# Fitting a nanobody to the helices of HEPPS_02230

A phenylalanine near the target's C-terminus offers an oily aromatic ring in a mostly helical site rich in charged side chains. The target is the UPF0122 protein HEPPS_02230 from Candidatus Hepatoplasma crinochetorum, and our binder is a nanobody. All structures and binding outcomes here are computed predictions, not laboratory observations.

Target sequence: MNIKKINKLSKLTKYFDLYKLLLTEKQQQLFELYYFKDYSLTEIASFHNVSRTSVYDILKTAERNLVDLENKLKLNEINEELIKLIDKIEDKKLRDDFFNLLKKY

Starting nanobody: QVQLVESGGGSVQAGGSLRLSCAASGSTLGIYIMGWFRQAPGKEREGVAALITKRGITYYADSVKGRFTVSLDNAKNTVYLQMNSLKPEDTALYYCAAVYEADFDDNNGDGVNYWGQGTQVTVSA

Structure prediction before any mutation:
Amino acid sequence: MNIKKINKLSKLTKYFDLYKLLLTEKQQQLFELYYFKDYSLTEIASFHNVSRTSVYDILKTAERNLVDLENKLKLNEINEELIKLIDKIEDKKLRDDFFNLLKKY
Amino acid sequence: QVQLVESGGGSVQAGGSLRLSCAASGSTLGIYIMGWFRQAPGKEREGVAALITKRGITYYADSVKGRFTVSLDNAKNTVYLQMNSLKPEDTALYYCAAVYEADFDDNNGDGVNYWGQGTQVTVSA
Repeated sequence: MNIKKINKLSKLTKYFDLYKLLLTEKQQQLFELYYFKDYSLTEIASFHNVSRTSVYDILKTAERNLVDLENKLKLNEINEELIKLIDKIEDKKLRDDFFNLLKKY
Repeated sequence: QVQLVESGGGSVQAGGSLRLSCAASGSTLGIYIMGWFRQAPGKEREGVAALITKRGITYYADSVKGRFTVSLDNAKNTVYLQMNSLKPEDTALYYCAAVYEADFDDNNGDGVNYWGQGTQVTVSA
């Protein structure tokens, strides 16, 4: 199992959860099939009656769009910095309140 | 800030089963990936199974796919590795791992932010 692939999937999953409604419906569907349902490119292409290359191109565009959205909007970066600050709060109840607020997203 | 405590290792004959547990404590809400790595004597440490905690998405090494199952109990902050149909080549020190931050860049590694102490699994022929 390749650690680089897991790290890429982790990043893309975070971005997808933040930004999926800004992708096209087709991009959302193919992203979910490939990354969340573990379908191969060939299986997805067969299911949609399109070429494997077309599925790959749509997925790469979706990935690029997610990265671009985070580069511009920084919602993931902000959340990660907030988590670091929240970890420093000594009052357990206040710390838990802040974590629960972040989890609502 | 996160502590990982493994349990469940031991010795078993080939074809047998073991279940590893890894309890996480501390600032566990920041954990994004939990997983299992193993290292056999004289070999590099390799990833066995991983779980993205938010969606429960699982990944497996080809060598264990269909035999091992990773799962998470959110209420106990505990990840499990159910190992079935064990083979002698599964003998290794198994480590629980947690990723607190997804580190983007790629070829130069990144890493697991927290490691457990390891638990030995020995499978005899």

Numbering runs sequentially along each chain, without an antibody scheme. Initially, the binder's CDR1 loop lays L29 against that phenylalanine, target F99. CDR2 forms salt bridges to target D17, and CDR3 reaches target K11, K14 and I83. Each candidate is built from and compared with the template, meaning the best design so far.

## L29F

Q: Is predicted binding gained or reduced with L29F?

A: Neither; it's about unchanged. Leucine rests on target F99, while the larger ring also reaches target I83, L102 and K103. Binder Y32 loses its hydrogen bond to the target's S10 backbone, perhaps offsetting the extra packing. We keep the template.

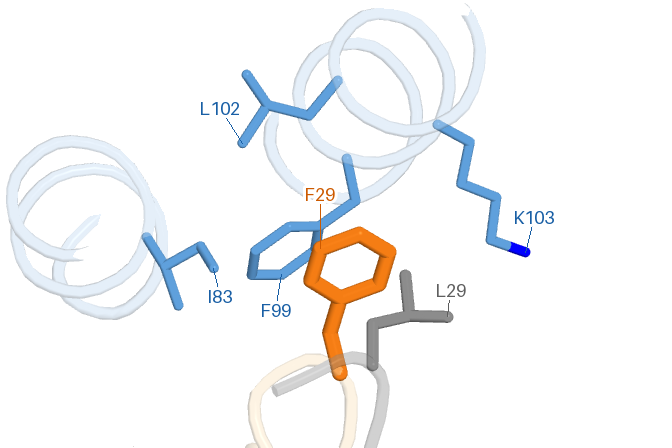
L29F, with the old side chain gray, the new one orange, and target I83, F99, L102 and K103 blue. Throughout, dashed lines are the polar contacts of just the one model drawn; only those that persist from model to model count as bonds in the text.

## L29P, I52Y and Y100V

Q: Would L29P, I52Y and Y100V be a step backward?

A: Yes, predicted binding worsens, and no reliable pose emerges. In the template, these residues, one per CDR, touch target F99, S10 and I83 respectively. Valine cannot reproduce tyrosine's hydrogen bond to target D87, but we cannot single out a culprit.

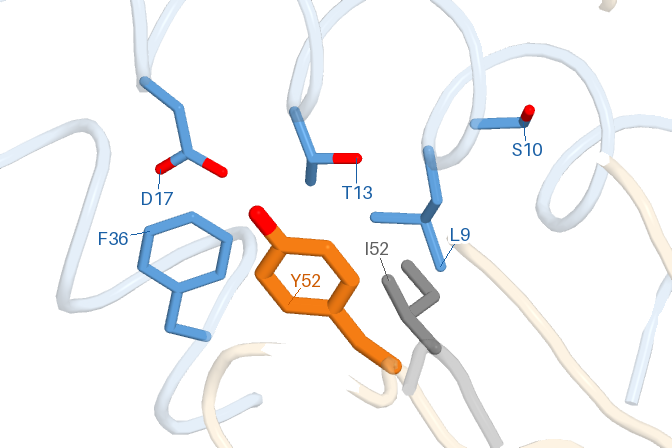
I52Y beside target L9, S10, T13, D17 and F36.

## E101L, A102S and D106K

Q: Which word fits predicted binding with E101L, A102S and D106K: stronger or weaker?

A: Neither; about equal, so the template stays. Within CDR3, L101 settles against target E80, S102 gives up alanine's packing on target K14, and position 106 still has no lasting partner. Gains and losses may cancel.

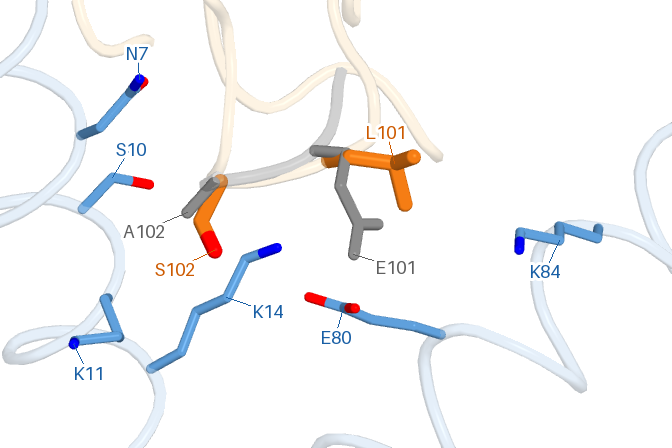
A102S and E101L near target K11, K14, E80 and K84.

## I33L and E101G

Q: Is binding diminished with I33L and E101G?

A: No; it is predicted to be enhanced, and this candidate becomes the template. CDR1 position 33 loses its packing on target I6 and S10, while binder D103 gains contact with target K11. Glycine removes a negative charge near target E80 and may let CDR3 bend more comfortably, though the two changes are not separated here.

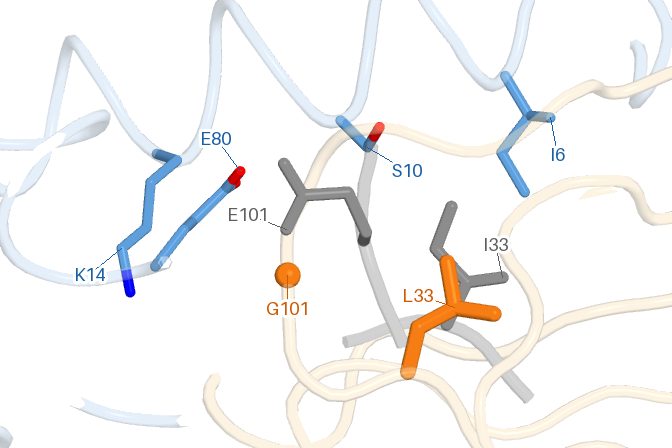
E101G and I33L with target I6, S10, K14 and E80.

## Y32Q and A102K

Q: Suppose Y32Q and A102K are introduced. What happens to binding?

A: It is predicted to weaken sharply. In the template, both positions hydrogen-bond to target S10 and lie against target K14. The candidate cannot be placed confidently. Losing an aromatic ring could hurt, as could putting lysine beside target K11 and K14.

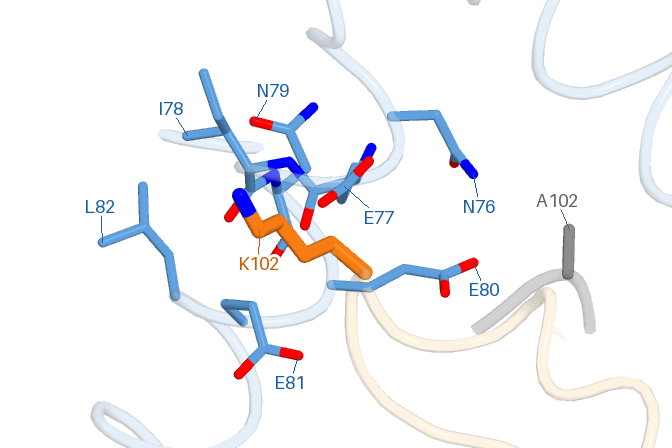
A102K, laid onto the earlier design's pose, with target residues N76 through L82.

## R55G, Y59R and Y114W

Q: Is binding gained or reduced with R55G, Y59R and Y114W?

A: Reduced, by prediction. In CDR2, glycine forfeits the salt bridge to target D17 and packing on target F36. R59 finds a salt bridge to target D38 but leaves target M1 and I6. In CDR3, W114 loses the hydrogen bond to target D87. The new contacts apparently do not repay these losses.

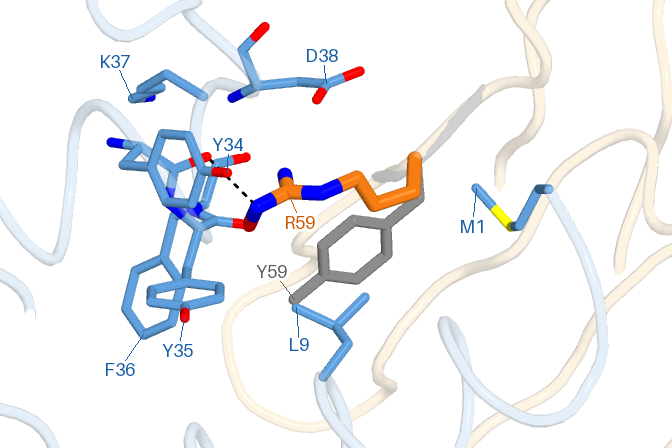
Y59R, with the old binder laid onto the new pose, near target M1, L9, Y34, Y35 and D38.

## T58P and G101N

Q: Would T58P with G101N set this binder back?

A: Yes, modelled binding worsens, and the pose is uncertain. T58 in CDR2 has no stable target contact and G101 only grazes target E80, so contacts explain little. Both replacements restrict backbone freedom, which might disturb the loops.

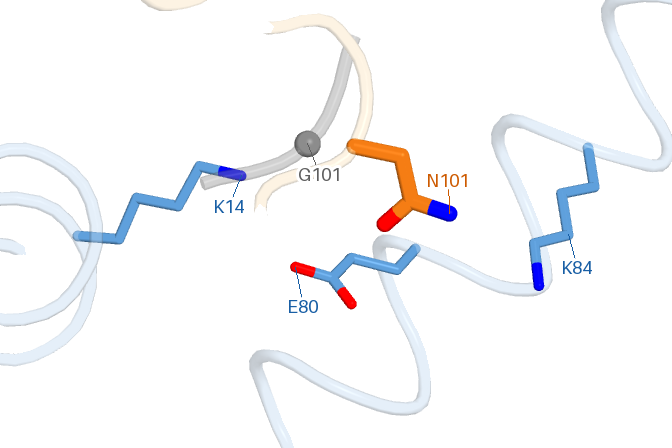
G101N near target K14, E80 and K84.

## G101S

Q: Stronger or weaker: which describes binding with G101S alone?

A: Weaker, in the prediction. Serine merely brushes target K14 and E80. Meanwhile, the backbones of binder L29 and A102 lose hydrogen bonds to target K103 and S10 respectively. That even this small side chain costs something suggests the loop benefits from glycine's flexibility or compactness.

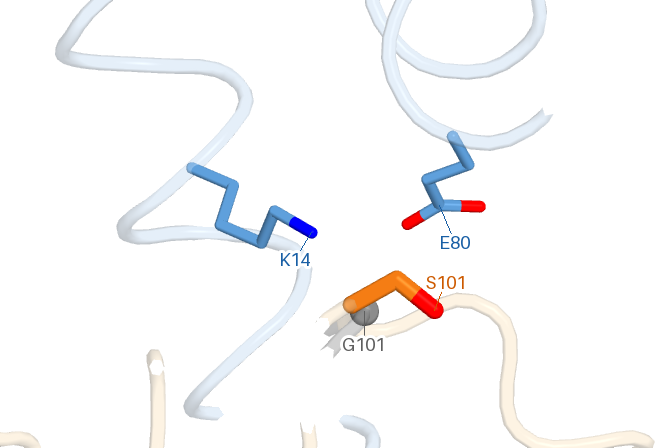
G101S beside target K14 and E80.

## G30R, I57E and F104Y

Q: Do G30R, I57E and F104Y diminish binding?

A: Yes, computed binding is diminished. R30 in CDR1 gains salt bridges to target E80 and D87, and E57 in CDR2 stays on target F36. But the pose moves, and CDR3 position 104 loses its packing on target I6 and its backbone hydrogen bond to target N7. Added charge pairs do not guarantee a better fit overall.

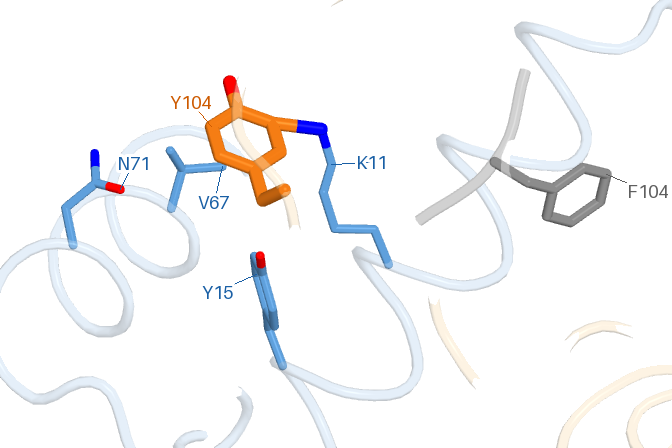
F104Y, with the old binder laid onto the new pose, and target K11, Y15, V67 and N71.

## I52V and K54V

Q: Suppose CDR2 receives I52V and K54V. How does binding respond?

A: It is expected to fall steeply, and no dependable pose appears. Template I52 leans on target T13, while K54 just reaches target D17. Valine shortens both side chains and removes a complementary charge; either effect might matter.

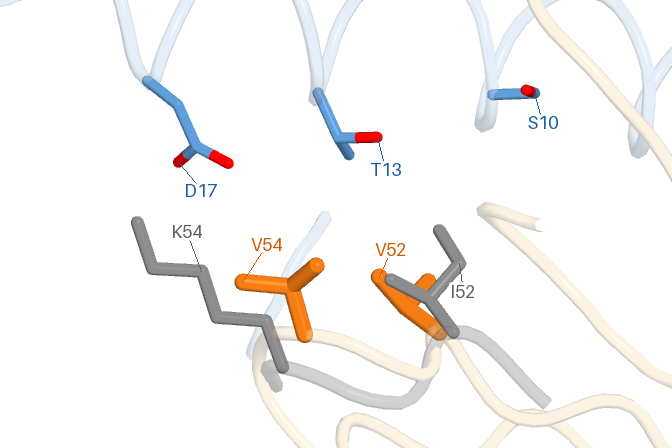
I52V and K54V facing target S10, T13 and D17.

## L29S

Q: Does L29S bring a gain or a reduction in binding?

A: A predicted gain, and we carry it forward. Serine trades leucine's packing on target D96 and F99 for a hydrogen bond to target N100, keeping the backbone bond to target K103. Binder Y100 now covers target F99. A small hydroxyl plausibly suits this polar edge of the hydrophobic patch.

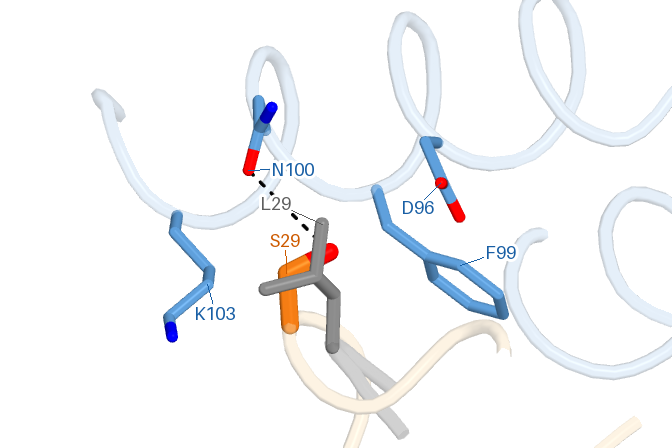
L29S among target D96, F99, N100 and K103.

## D103S

Q: Would D103S be a step backward?

A: No, a predicted step forward, and our new template. This CDR3 aspartate touches target K11 but sits near the like charge of target E80. Serine rests on target N7 instead, probably relieving repulsion. Binder G47 and A50 also pick up contacts with target M1.

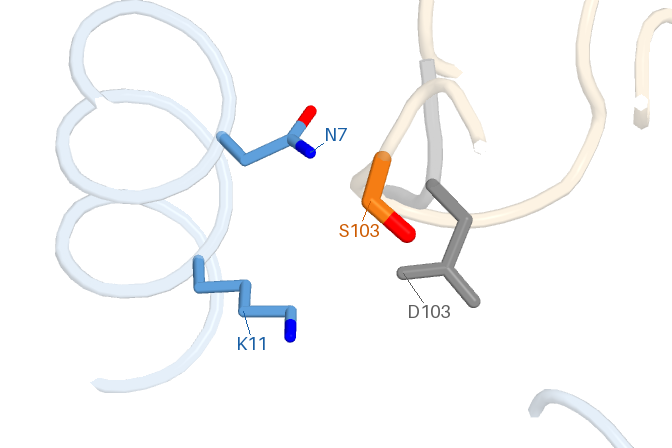
D103S with target N7 and K11.

## S29F, G30V and A102Y

Q: Pick the word for binding with S29F, G30V and A102Y: stronger or weaker?

A: Stronger, as modelled, so all three enter the template. In place of glancing contacts, F29 presses on target F99 and K103, and V30 on target I83 and F99. Y102 keeps alanine's packing on target K11 and K14 and extends it to target S10 and Y15. Burying more surface probably helps, but the credit belongs to the group.

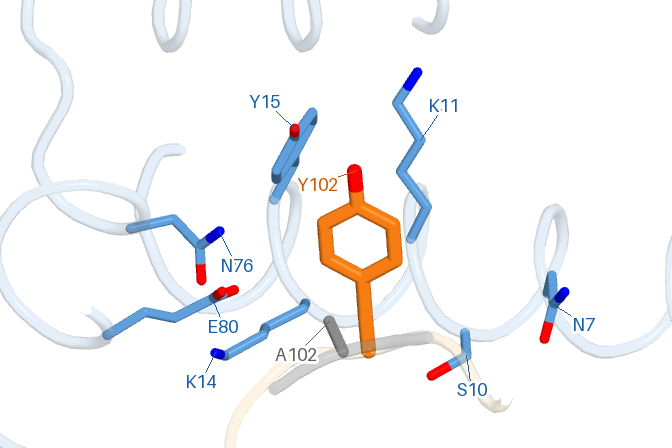
A102Y among target S10, K11, K14, Y15 and E80.

## D106F

Q: Is binding diminished in the D106F candidate?

A: Yes, greatly, according to the prediction. In CDR3, aspartate hardly meets target I3, whereas phenylalanine packs against target I6. However, binder A50 loses target M1 and I6, and binder Y59 loses target K5. The ring may displace useful packing.

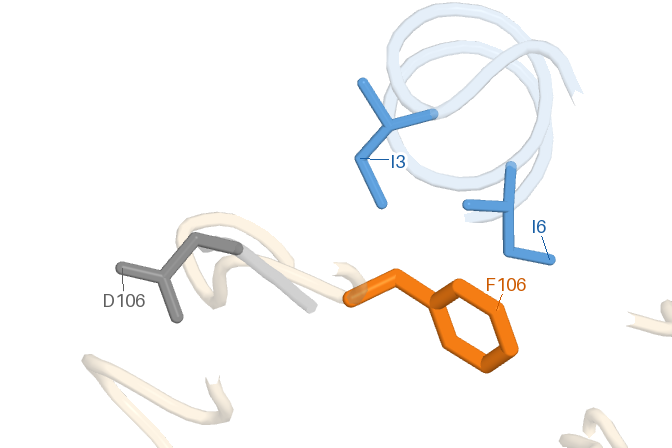
D106F near target I3 and I6.

## N107Y

Q: Suppose we introduce N107Y. What becomes of binding?

A: It is predicted to weaken severely. This CDR3 asparagine nestles against target I3, while tyrosine finds no steady partner. Binder D105 also loses its backbone hydrogen bond to target N7, suggesting that the bulky ring unsettles the loop.

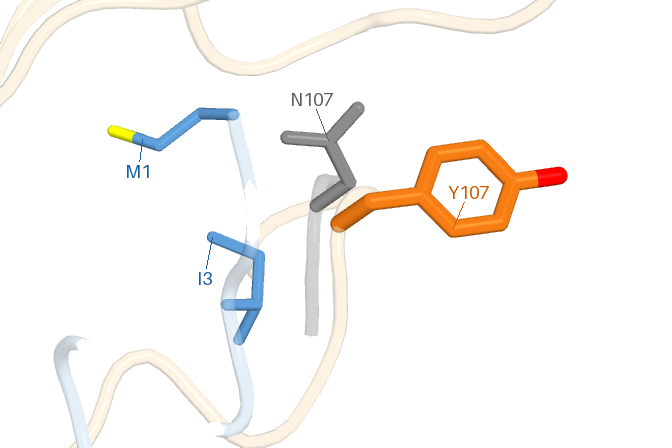
N107Y near target M1 and I3.

## Y102R

Q: Is binding gained or reduced with Y102R?

A: Heavily reduced, in the model. Tyrosine's packing on target S10, K11, K14 and Y15 disappears, and the backbone hydrogen bond switches from target S10 to E80. A neutral ring can lie along lysine's hydrocarbon stem, whereas arginine probably meets repulsion. That reading also fits the earlier candidate containing A102K.

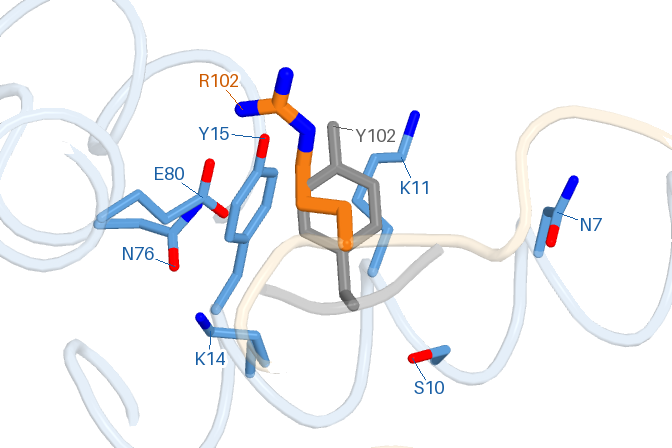
Y102R with target S10, K11, K14, Y15 and E80.

## F29L, Y102F and F104K

Q: Would F29L, Y102F and F104K move us backward?

A: Yes, predicted binding is much worse, and the binder repositions. L29 keeps only target F99, the packing of F102 shrinks to target K11, and K104 abandons target M1, I3 and N7. Lysine seems ill suited to that largely oily patch, though any of these changes may contribute.

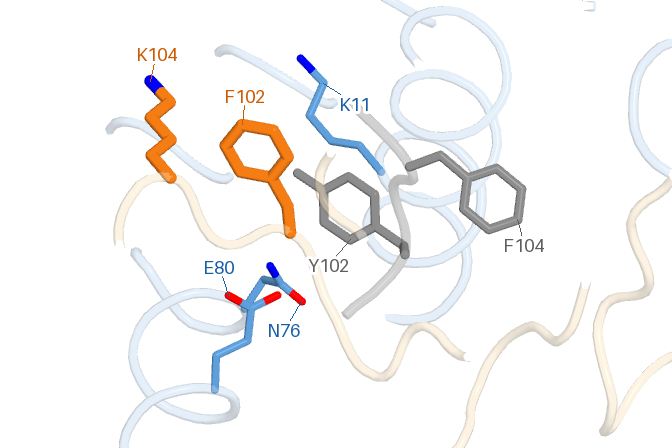
Y102F and F104K, with the old binder laid onto the new pose, and target K11, N76 and E80.

## F29L and L33F

Q: Is stronger or weaker the word for binding with F29L and L33F?

A: Far weaker, as computed. L29 swaps packing on target K103 for a backbone hydrogen bond, and F33 gains packing on target L9 and S10. Yet the pose alters, and binder Q1 and Y32 lose hydrogen bonds to the backbones of target D87 and K14. Local gains may come at the expense of overall seating.

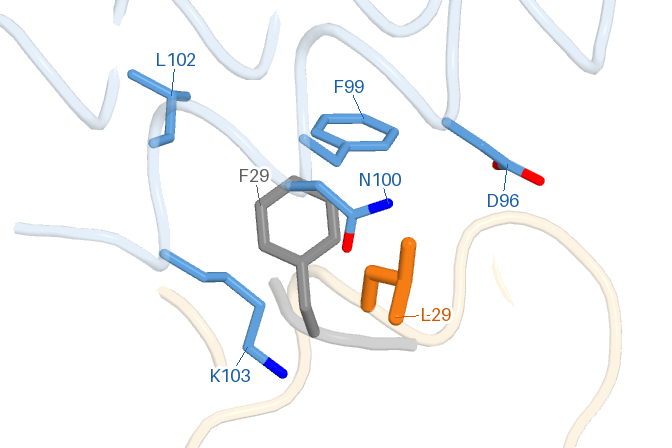
F29L beside target D96, F99, N100, L102 and K103.

## Y32W, R55L and Y114L

Q: Is binding diminished with Y32W, R55L and Y114L?

A: Yes, predicted binding declines, and the template stands. In a shifted pose, W32 still covers target T13 and K14, but tyrosine's hydrogen bond to target D17 is gone. L55 retains target F36 without the salt bridge to target D17, and L114 lets go of target D87. Losing these polar contacts is a plausible cause.

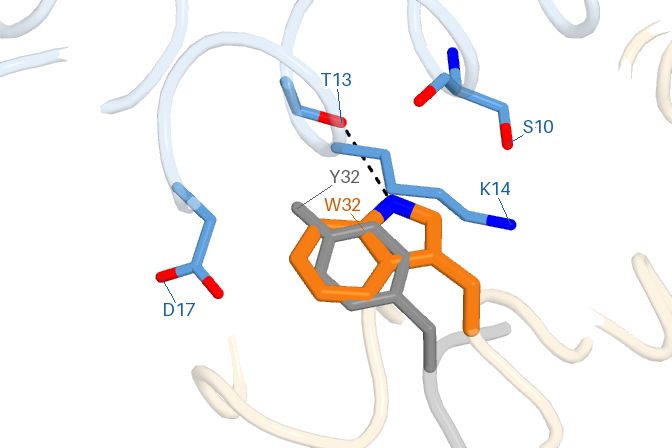
Y32W against target S10, T13, K14 and D17.

## What this target wants

The best design carries L29F, G30V, I33L, E101G, A102Y and D103S. It is predicted to bind far better than the starting nanobody, with a confidently modelled interface.

Final nanobody: QVQLVESGGGSVQAGGSLRLSCAASGSTFVIYLMGWFRQAPGKEREGVAALITKRGITYYADSVKGRFTVSLDNAKNTVYLQMNSLKPEDTALYYCAAVYGYSFDDNNGDGVNYWGQGTQVTVSA

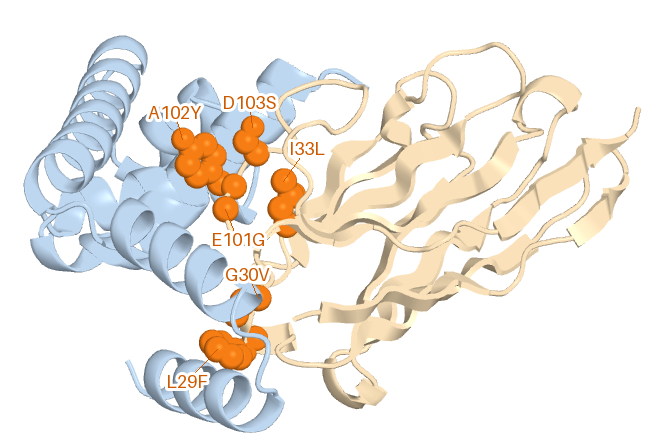
The whole final complex, with the target pale blue, the binder pale orange, and side chains that differ from the start as orange spheres.

The predictions favor tyrosines at binder positions 32 and 102, packed around target K14. They also favor hydrophobic F29 and V30 over target F99, although this pair arrives together with Y102. Taken alone, phenylalanine at 29 only matches leucine, while serine beats leucine. In CDR3, the preference is for glycine at 101 and small, neutral serine at 103.

The remaining interface rests on retained residues, whose support comes mostly from combined changes. Binder R55 supplies a positive charge for target D17, Y114 hydrogen-bonds to target D87, and Y100 lays its ring along target E80, I83 and K84. Binder I52, Y59, F104 and N107 pack along the target's N-terminal stretch.

The predictions disfavor positive charge at binder position 102, aromatic bulk at 106 or 107, and new contacts bought by disturbing established ones.